Q: The target is single-stranded DNA-binding protein from Enterococcus plantarum.

Target sequence: MERGSLMNADNLVVLNGRLTKEVDLRYSQNGNAVAKFTVAVSRSRKEQDGSRKADFHNCIAFLKTAEIIADHFIKGSMIGIVGELQDNNYEKDGVKHYNKQIVVDTFGFRESRASSDN

Starting antibody Fv, numbered sequentially along each chain: VH: QVQLVQSGGEVKKPGASVKVSCKASGYTSNYYAISWVRQAPGQGLEWMGWIQMNSGAANYEQKFQGRVTMTTDTSTGTAYMELRSLTSDDTAVYYCARRDLTNILTNYIPGLDVWGQGTTVTVSS VL: DIQLTQSPDSLAVSLGERATINCKSSQSLFRSYRNKYRLAWYQQKPGQPPKLLIYWASDRASGVPDRFSGSGSGTDFTLTISSLQAEDVAVYYCQQSHRRPWTFGGGTKVDIK

Predicted complex (target, then binder):
């Protein structure tokens, strides 16, 4: 399996959640596809008002993975992600910004919890 | 073997709403999308939007934003399209059509491979 | 949005002769996935829903006779019916799936001369 080495990596992220906005598909100067999107993952603990907080995870995908994700997932779509966490640092106006992103290795469709209870 | 069966035709007055159903049969997975496409008499095909059966996520064409709601009932394999505030310009045949999502990594067919029979909606005063 | 322009609007062809329908896209439909073009062709006979004929610009859908072929690249695409049969009288639509919203061409009516 081409992806067996990632199963043994020291850096593995698994997410299951919903896209918060449309996938941002762009092409590099070399014509390579790049897709950026954000996955909201609900926490298991409920707040006092019965709601659940969500964490928002920035994801990036490349090449055919980017194009497939952009075609088939929209705001509100459920998605499963397997990938790795990477720095996404940059400097603007002399100020350094230290950010993280998840580089997608594999992805999958997921069902809503209501449909899967059956 | 997979079929999409739509609800029957309807006659409506301006200002009313219509809700068209689209039931999938012969298919046991919810990994597909239902697109809604309409065709006014003597005209071409017009996209309205689509909904993913597996997630309930829907995307509407700008022309219909605010007037259309697409929903699903995954327990019955049924998609619904509700169009509100009807005018005579909404007289058309409304089709549902499937986009199969199960083979996106292998032998994906980018197209609408299964179509419902159409539902005629007539809006007249 | 990507516009698809079909030509001609209508076409009359003698039985057994070649029919050629053109579809021009306002943008390239190329996808690095499969190195193909995200263009489909549909046939719609009177009183019937559309039927998928061609996808990936050149791949025939299951059950479609081999007299139907699709070709083209970039922005310019062609549907060819190599030997027109009586049952091929229909309206033909191209459709792109390169960028949302997906769009249809205006249609080309094919009749027997």
């Amino acid at each position: 399996m081409e992806r067996g080495s990632l199963m043994n990596a020291d850096n593995l992220v698994v997410l299951n959640g919903r896209l918060t906005k449309e996938v941002d598909l762009r092409y590099s100067q070399n014509g390579n596809a790049v897709a950026k999107f954000t996955v909201a993952v609900s926490r298991s603990r409920k707040e006092q008002d019965g709601s659940r907080k969500a964490d928002f995870h920035n994801c990036i995908a490349f090449l055919k993975t980017a194009e497939i994700i952009a075609d088939h997932f929209i705001k509100g779509s459920m998605i499963g992600i397997v990938g790795e966490l990477q720095d996404n640092n940059y400097e603007k106006d002399g100020v350094k910004h230290y950010n993280k992103q998840i580089v997608v290795d594999t992805f999958g469709f997921r069902e809503s919890r209501a449909s899967s209870d059956n | 073997q997979v079929q999409l069966v739509q609800s029957g035709g309807e006659v409506k007055k301006p200002g009313a709403s219509v809700k068209v159903s689209c039931k999938a049969s012969g298919y046991t997975s919810n990994y597909y999308a239902i697109s809604w496409v309409r065709q006014a008499p003597g005209q071409g095909l017009e996209w309205m939007g689509w909904i993913q059966m597996n997630s309930g996520a829907a995307n509407y064409e700008q022309k219909f934003q605010g007037r259309v709601t697409m929903t699903t009932d995954t327990s019955t394999g049924t998609a619904y399209m509700e169009l509100r505030s009807l005018t005579s310009d909404d007289t058309a045949v409304y089709y549902c059509a499937r986009r199969d999502l199960t083979n996106i990594l292998t032998n994906y067919i980018p197209g609408l491979d299964v179509w419902g029979q159409g539902t005629t909606v007539t809006v007249s005063s | 949005d990507i516009q698809l322009t079909q030509s001609p609007d209508s076409l009359a062809v003698s039985l057994g002769e070649r029919a050629t329908i053109n579809c021009k896209s306002s943008q390239s439909l190329f996808r690095s996935y499969r190195n193909k073009y995200r263009l489909a062709w549909y046939q719609q006979k009177p009183g019937q829903p559309p039927k998928l004929l061609i996808y990936w610009a050149s791949d025939r859908a299951s059950g479609v006779p081999d007299r139907f072929s699709g070709s083209g690249s970039g922005t310019d695409f062609t549907l060819t019916i190599s030997s027109l049969q009586a049952e091929d009288v229909a309206v033909y639509y191209c459709q792109q799936s390169h960028r949302r919203p997906w769009t249809f061409g205006g249609g080309t009516k094919v009749d027997i001369k």

A: All structures and outcomes here are computed predictions, untested by experiment.

Q: The first trial combines heavy-chain Tyr31→Phe, Ile104→Leu and Tyr108→Thr with light-chain Arg31→Ser. What do the original residues touch, and what happens?

A: Heavy-chain Tyr31 rests on target Phe109 and Glu111, Ile104 on target Ile68, His72, Phe107 and Phe109, and Tyr108 on target His72. Light-chain Arg31 forms a salt bridge with target Asp71. The set is predicted to be damaging, so the starting design remains the reference. No reliable pose emerges to show why.

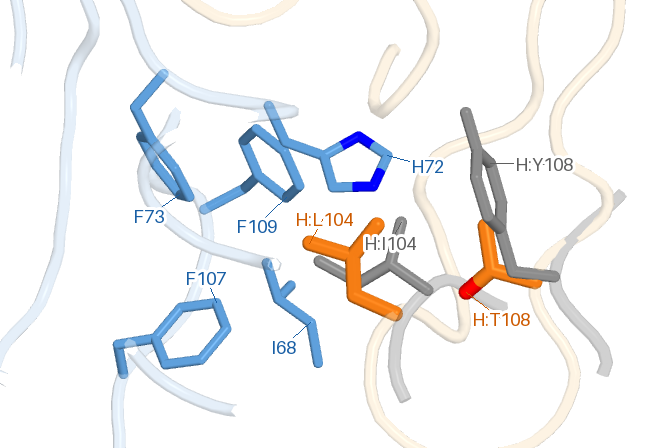
Heavy-chain Ile104→Leu and Tyr108→Thr near target Ile68, His72 and Phe107, with old side chains gray, new ones orange and target residues blue. Here and below, any dashes link polar atoms that lie close in one sampled model; the text follows the consensus of the predictions, so the two can differ.

Q: What about heavy-chain Tyr31→Arg, Leu101→Phe and Tyr108→His with light-chain Arg100→Lys?

A: Besides those tyrosine contacts, heavy-chain Leu101 touches target His72 and Phe109, while light-chain Arg100 pairs with target Glu22 and hydrogen-bonds to the backbone of Ala70, Asp71 and Phe73. The substitutions are predicted to be tolerated, without gain, and the reference stays. The heavy-chain replacements still cover target His72 and Phe109, and the lysine bonds to target Ala70 and Phe73 but loses Glu22. Enough of the interface apparently survives.

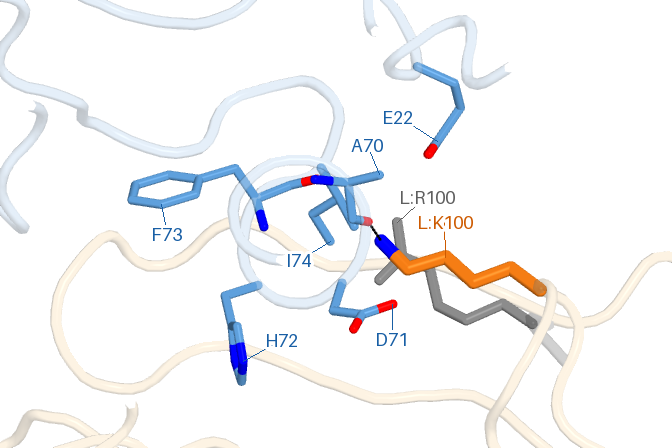
Light-chain Arg100→Lys beside target Glu22, Ala70, Asp71 and Phe73.

Q: And light-chain Arg34→Gln alone?

A: This arginine has no stable target contact. Replacing it is expected to enhance affinity, and the variant becomes the reference. The glutamine only grazes target Glu67, and light-chain Ser32 loses a hydrogen bond to that residue, so the contacts do not explain the gain.

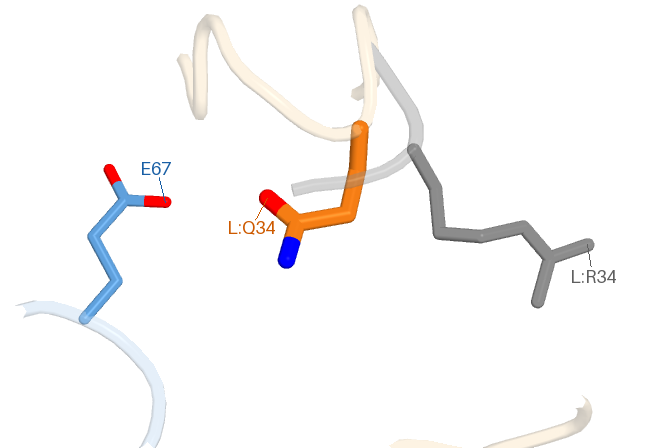
Light-chain Arg34→Gln near target Glu67.

Q: How does heavy-chain Gln52→Glu fare?

A: The glutamine hydrogen-bonds to target Ser77 and the backbone of His72. A large loss is predicted, and the substitution is dropped. There is no trustworthy pose, but glutamate lacks the amide hydrogens that a backbone carbonyl would need, which may be the cause.

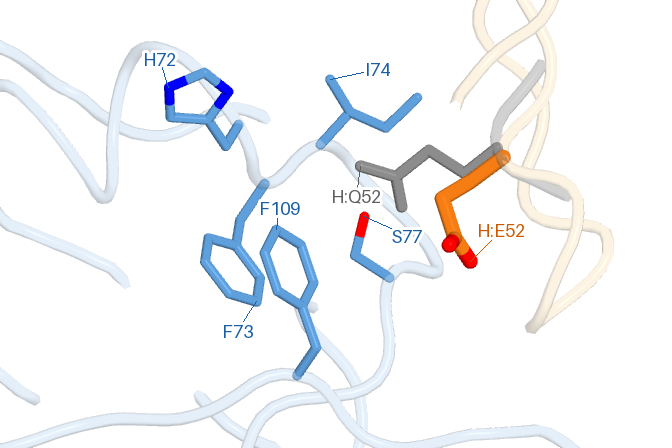
Heavy-chain Gln52→Glu, overlaid on the earlier pose, near target His72 and Ser77.

Q: What comes of heavy-chain Tyr108→Thr with light-chain Arg31→Gly?

A: The tyrosine lies against target His72, and the arginine pairs with target Asp71. This trial is expected to reduce affinity, so the reference holds. The threonine hydrogen-bonds to target His72, and the glycine makes no lasting contact. Heavy-chain Arg99 gains a salt bridge to target Asp71, seemingly too little to make up for the missing side chains.

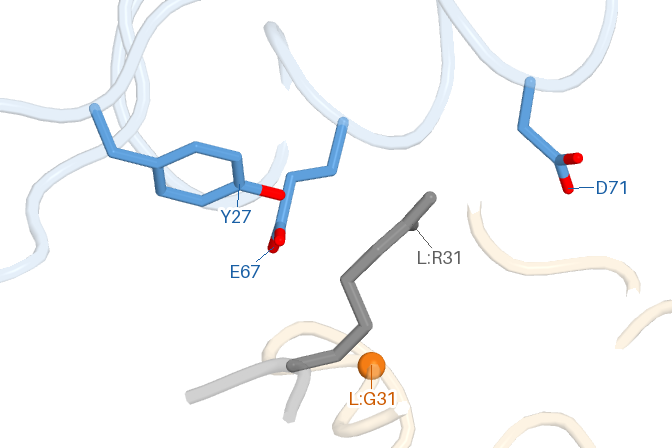
Light-chain Arg31→Gly near target Tyr27, Glu67 and Asp71.

Q: Suppose heavy-chain Tyr31→Asn and Gln52→Leu join light-chain Tyr33→Val and His98→Phe?

A: The heavy-chain residues have the contacts already described. Light-chain Tyr33 lies on target Leu63, Lys64 and Glu67, and light-chain His98 brushes target Tyr27 and Asp71. The combination is predicted to be very damaging and is discarded. No dependable pose results. Lost aromatic packing and hydrogen bonds could both contribute.

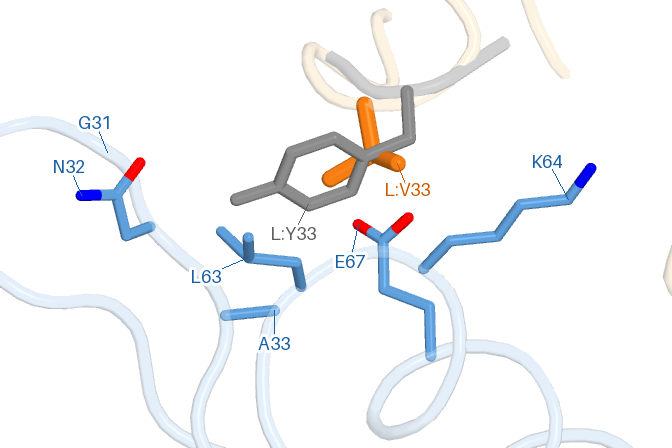
Light-chain Tyr33→Val near target Leu63, Lys64 and Glu67.

Q: What of heavy-chain Leu101→Arg with light-chain Arg31→His?

A: The leucine covers target His72 and Phe109, and the arginine pairs with target Asp71. The predicted loss is large, leaving the reference unchanged. The pose is uncertain, but placing charge against aromatic rings while giving up a salt bridge is plausibly costly.

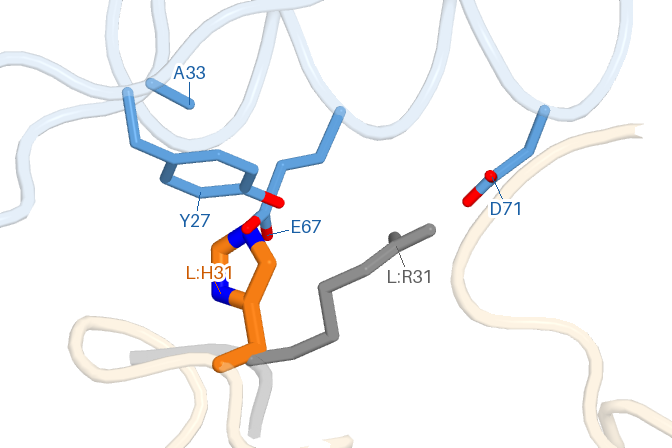
Light-chain Arg31→His, overlaid on the earlier pose, near target Glu67 and Asp71.

Q: How about heavy-chain Leu105→Glu with light-chain Gln34→Arg, Arg38→Asn and Arg99→Tyr?

A: The leucine touches target Ile68 and Phe107. In the light chain, Gln34 grazes target Glu67, Arg38 pairs with target Asp71, and Arg99 rests on target Tyr27. The set is predicted to be advantageous and becomes the reference. The glutamate forms a salt bridge with target Lys64, the tyrosine spans target Leu25 and Tyr27, and the asparagine has no regular partner. The new charge pair or broader packing may help, though neither is isolated.

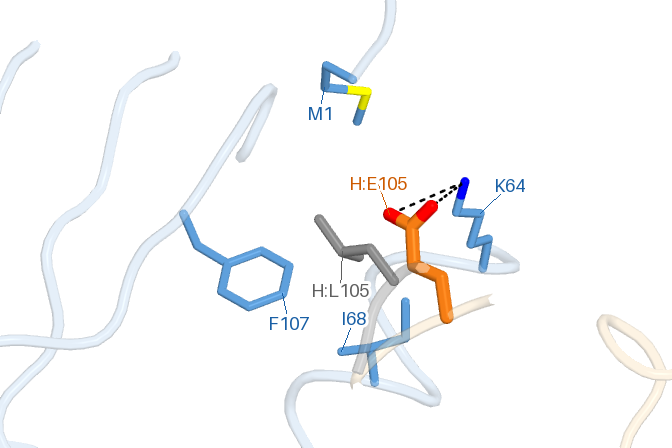
Heavy-chain Leu105→Glu near target Lys64, Ile68 and Phe107.

Q: What does light-chain Arg31→Asp do?

A: Here the arginine hydrogen-bonds to target Tyr27, touches Glu67 and pairs with Asp71. The substitution is expected to reduce affinity sharply and is not kept. No pose is convincing, but aspartate would probably be repelled by these acidic target residues. Removing the arginine also accompanies predicted losses in the serine, glycine and histidine combinations.

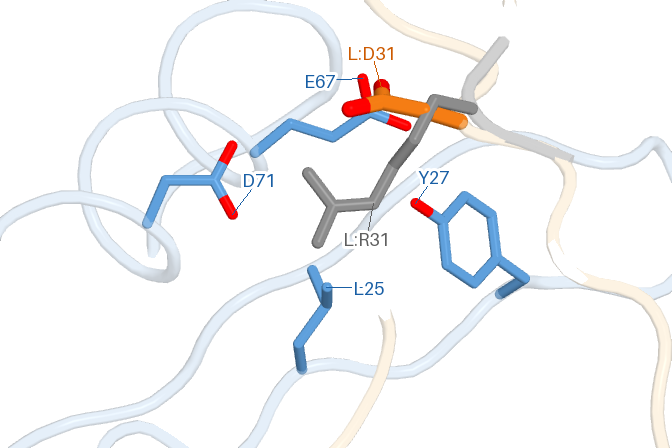
Light-chain Arg31→Asp, overlaid on the earlier pose, near target Tyr27, Glu67 and Asp71.

Q: And heavy-chain Arg99→Tyr with light-chain Tyr99→Arg?

A: The heavy-chain arginine scarcely reaches target Asp71, while the light-chain tyrosine covers target Leu25 and Tyr27. A predicted gain makes this the reference. Heavy-chain Tyr99 settles against target His72, which heavy-chain Leu101 leaves, and the restored light-chain arginine skims target Leu25. An aromatic neighbor may suit the histidine. Heavy-chain Glu105 loses its salt bridge to target Lys64, suggesting that pairing is dispensable.

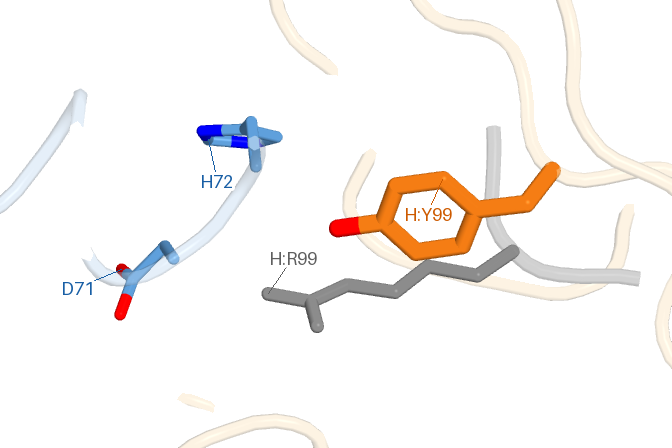
Heavy-chain Arg99→Tyr beside target Asp71 and His72.

Q: What happens with light-chain Ser32→Arg and Tyr33→Lys?

A: Both original residues hydrogen-bond to target Glu67, and the tyrosine also lies along target Lys64 and Ile68 and bonds to Asp71. The pair is predicted to be severely damaging, so the reference stands. The pose is unresolved, though trading a ring for a positive charge beside target Lys64 may be unfavorable.

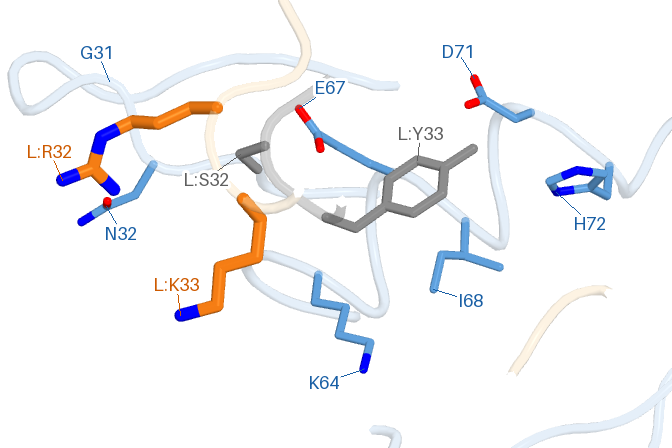
Light-chain Ser32→Arg and Tyr33→Lys, overlaid on the earlier pose, near target Lys64, Glu67 and Ile68.

Q: How does heavy-chain Gln52→Glu behave in this reference?

A: The glutamine still bonds to target Ser77 and the His72 backbone, and also touches Ile74. Again the predicted loss is large, and glutamine stays. Glutamate keeps the bond to target Ser77 but loses the backbone bond, supporting the idea that a donor is needed.

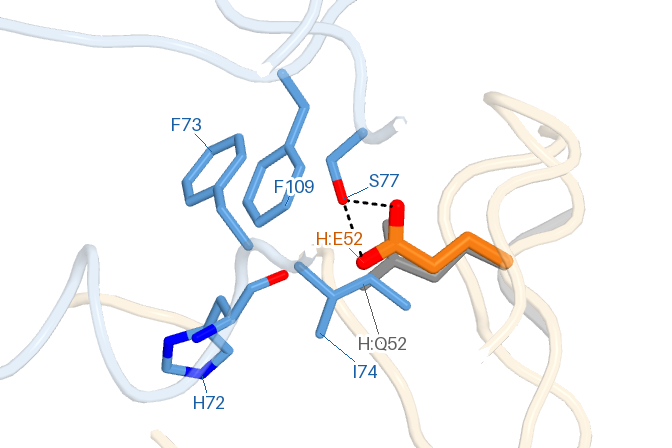
Heavy-chain Gln52→Glu near target His72, Ile74 and Ser77.

Q: And light-chain Arg34→Gln in this background?

A: The restored arginine has no persistent contact. Glutamine is once more predicted to be advantageous and enters the reference. It only brushes target Lys64, Glu67 and Ile68, while heavy-chain Tyr108 shifts its hydrogen bond from target His72 to Asp71. The benefit may be indirect, perhaps from less positive charge near target Lys64.

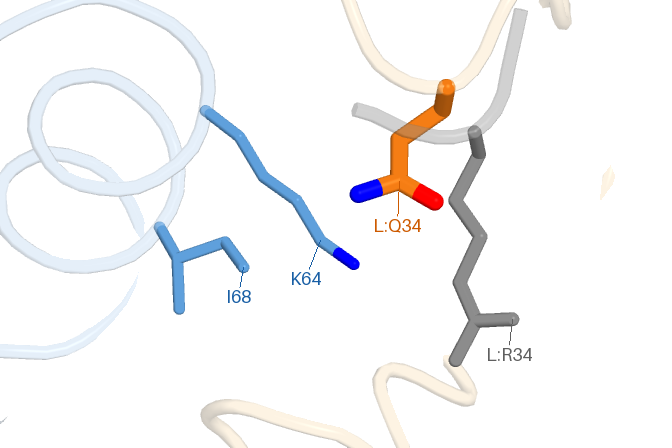
Light-chain Arg34→Gln near target Lys64 and Ile68.

Q: What if heavy-chain Gln52→Glu comes with heavy-chain Asn59→Phe?

A: The glutamine now also touches target Phe109, and the asparagine just reaches target Ile74. Together the substitutions are expected to reduce affinity, and neither is retained. The phenylalanine meets target Glu22, but the glutamate again lacks the bond to the target His72 backbone, the likely cost.

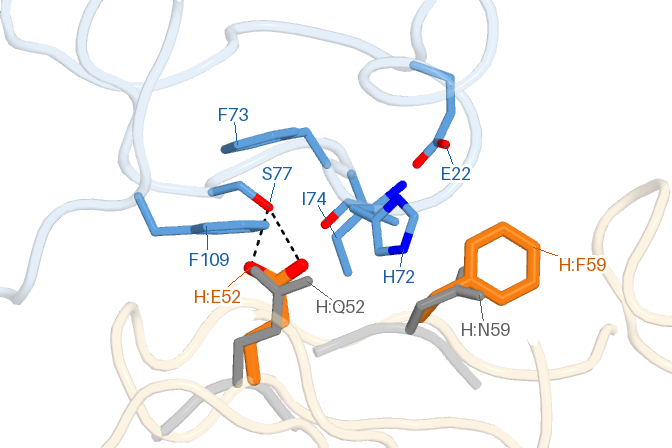
Heavy-chain Gln52→Glu and Asn59→Phe near target Glu22, His72, Ile74 and Ser77.

Q: What about heavy-chain Ala58→Ile with light-chain Ser32→Arg?

A: The alanine lightly touches target Ile74, and the serine hydrogen-bonds to target Glu67. The pair is predicted to be tolerated but no better, so the reference remains. The isoleucine makes little contact, while the arginine bonds to target Asn30, Gly31 and Asn32. Losses elsewhere, including the salt bridge from light-chain Arg100 to target Glu22, may offset that. This tolerance points to light-chain Tyr33→Lys as the likelier problem in the earlier pairing.

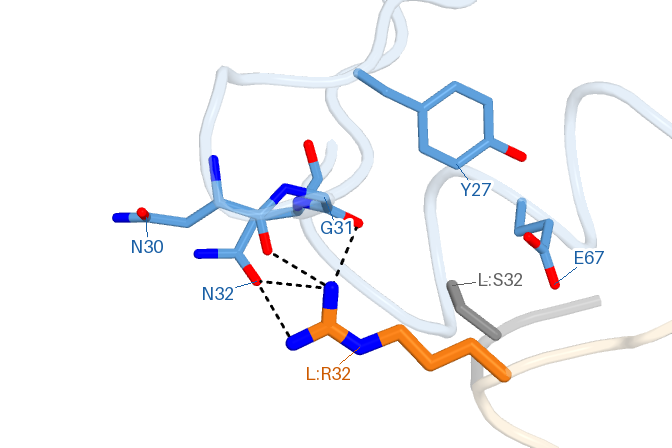
Light-chain Ser32→Arg near target Asn30, Gly31, Asn32 and Glu67.

Q: Which design comes out best overall?

A: It carries heavy-chain Arg99→Tyr and Leu105→Glu with light-chain Arg34→Gln and Arg38→Asn. It shows a large predicted gain over the start, with a confidently modelled interface.

Final sequence: VH: QVQLVQSGGEVKKPGASVKVSCKASGYTSNYYAISWVRQAPGQGLEWMGWIQMNSGAANYEQKFQGRVTMTTDTSTGTAYMELRSLTSDDTAVYYCARYDLTNIETNYIPGLDVWGQGTTVTVSS VL: DIQLTQSPDSLAVSLGERATINCKSSQSLFRSYQNKYNLAWYQQKPGQPPKLLIYWASDRASGVPDRFSGSGSGTDFTLTISSLQAEDVAVYYCQQSHRRPWTFGGGTKVDIK

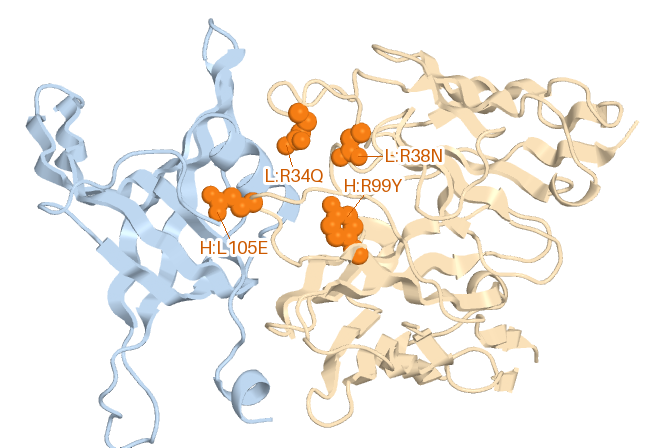
The final complex, with the target pale blue, the binder pale orange and side chains that differ from the start as orange spheres.

Q: What does this target want from a binder?

A: The predictions favor covering the target helix from Lys64 to His72 and the nearby strand residues Phe107 and Phe109. Heavy-chain Tyr99, Ile104 and Tyr108 surround target His72 with aromatic and hydrophobic surface, while heavy-chain Tyr31 and Leu101 cover target Phe109.

The clearest preferences are glutamine at heavy-chain 52, apparently as a hydrogen-bond donor to the target backbone, arginine at light-chain 31 facing target Asp71, and neutral glutamine over arginine at light-chain 34. Combined substitutions also suggest keeping a ring at light-chain 33.

The predictions disfavor acidic side chains at heavy-chain 52 and light-chain 31 and, less certainly, positive charges at heavy-chain 101 and light-chain 33.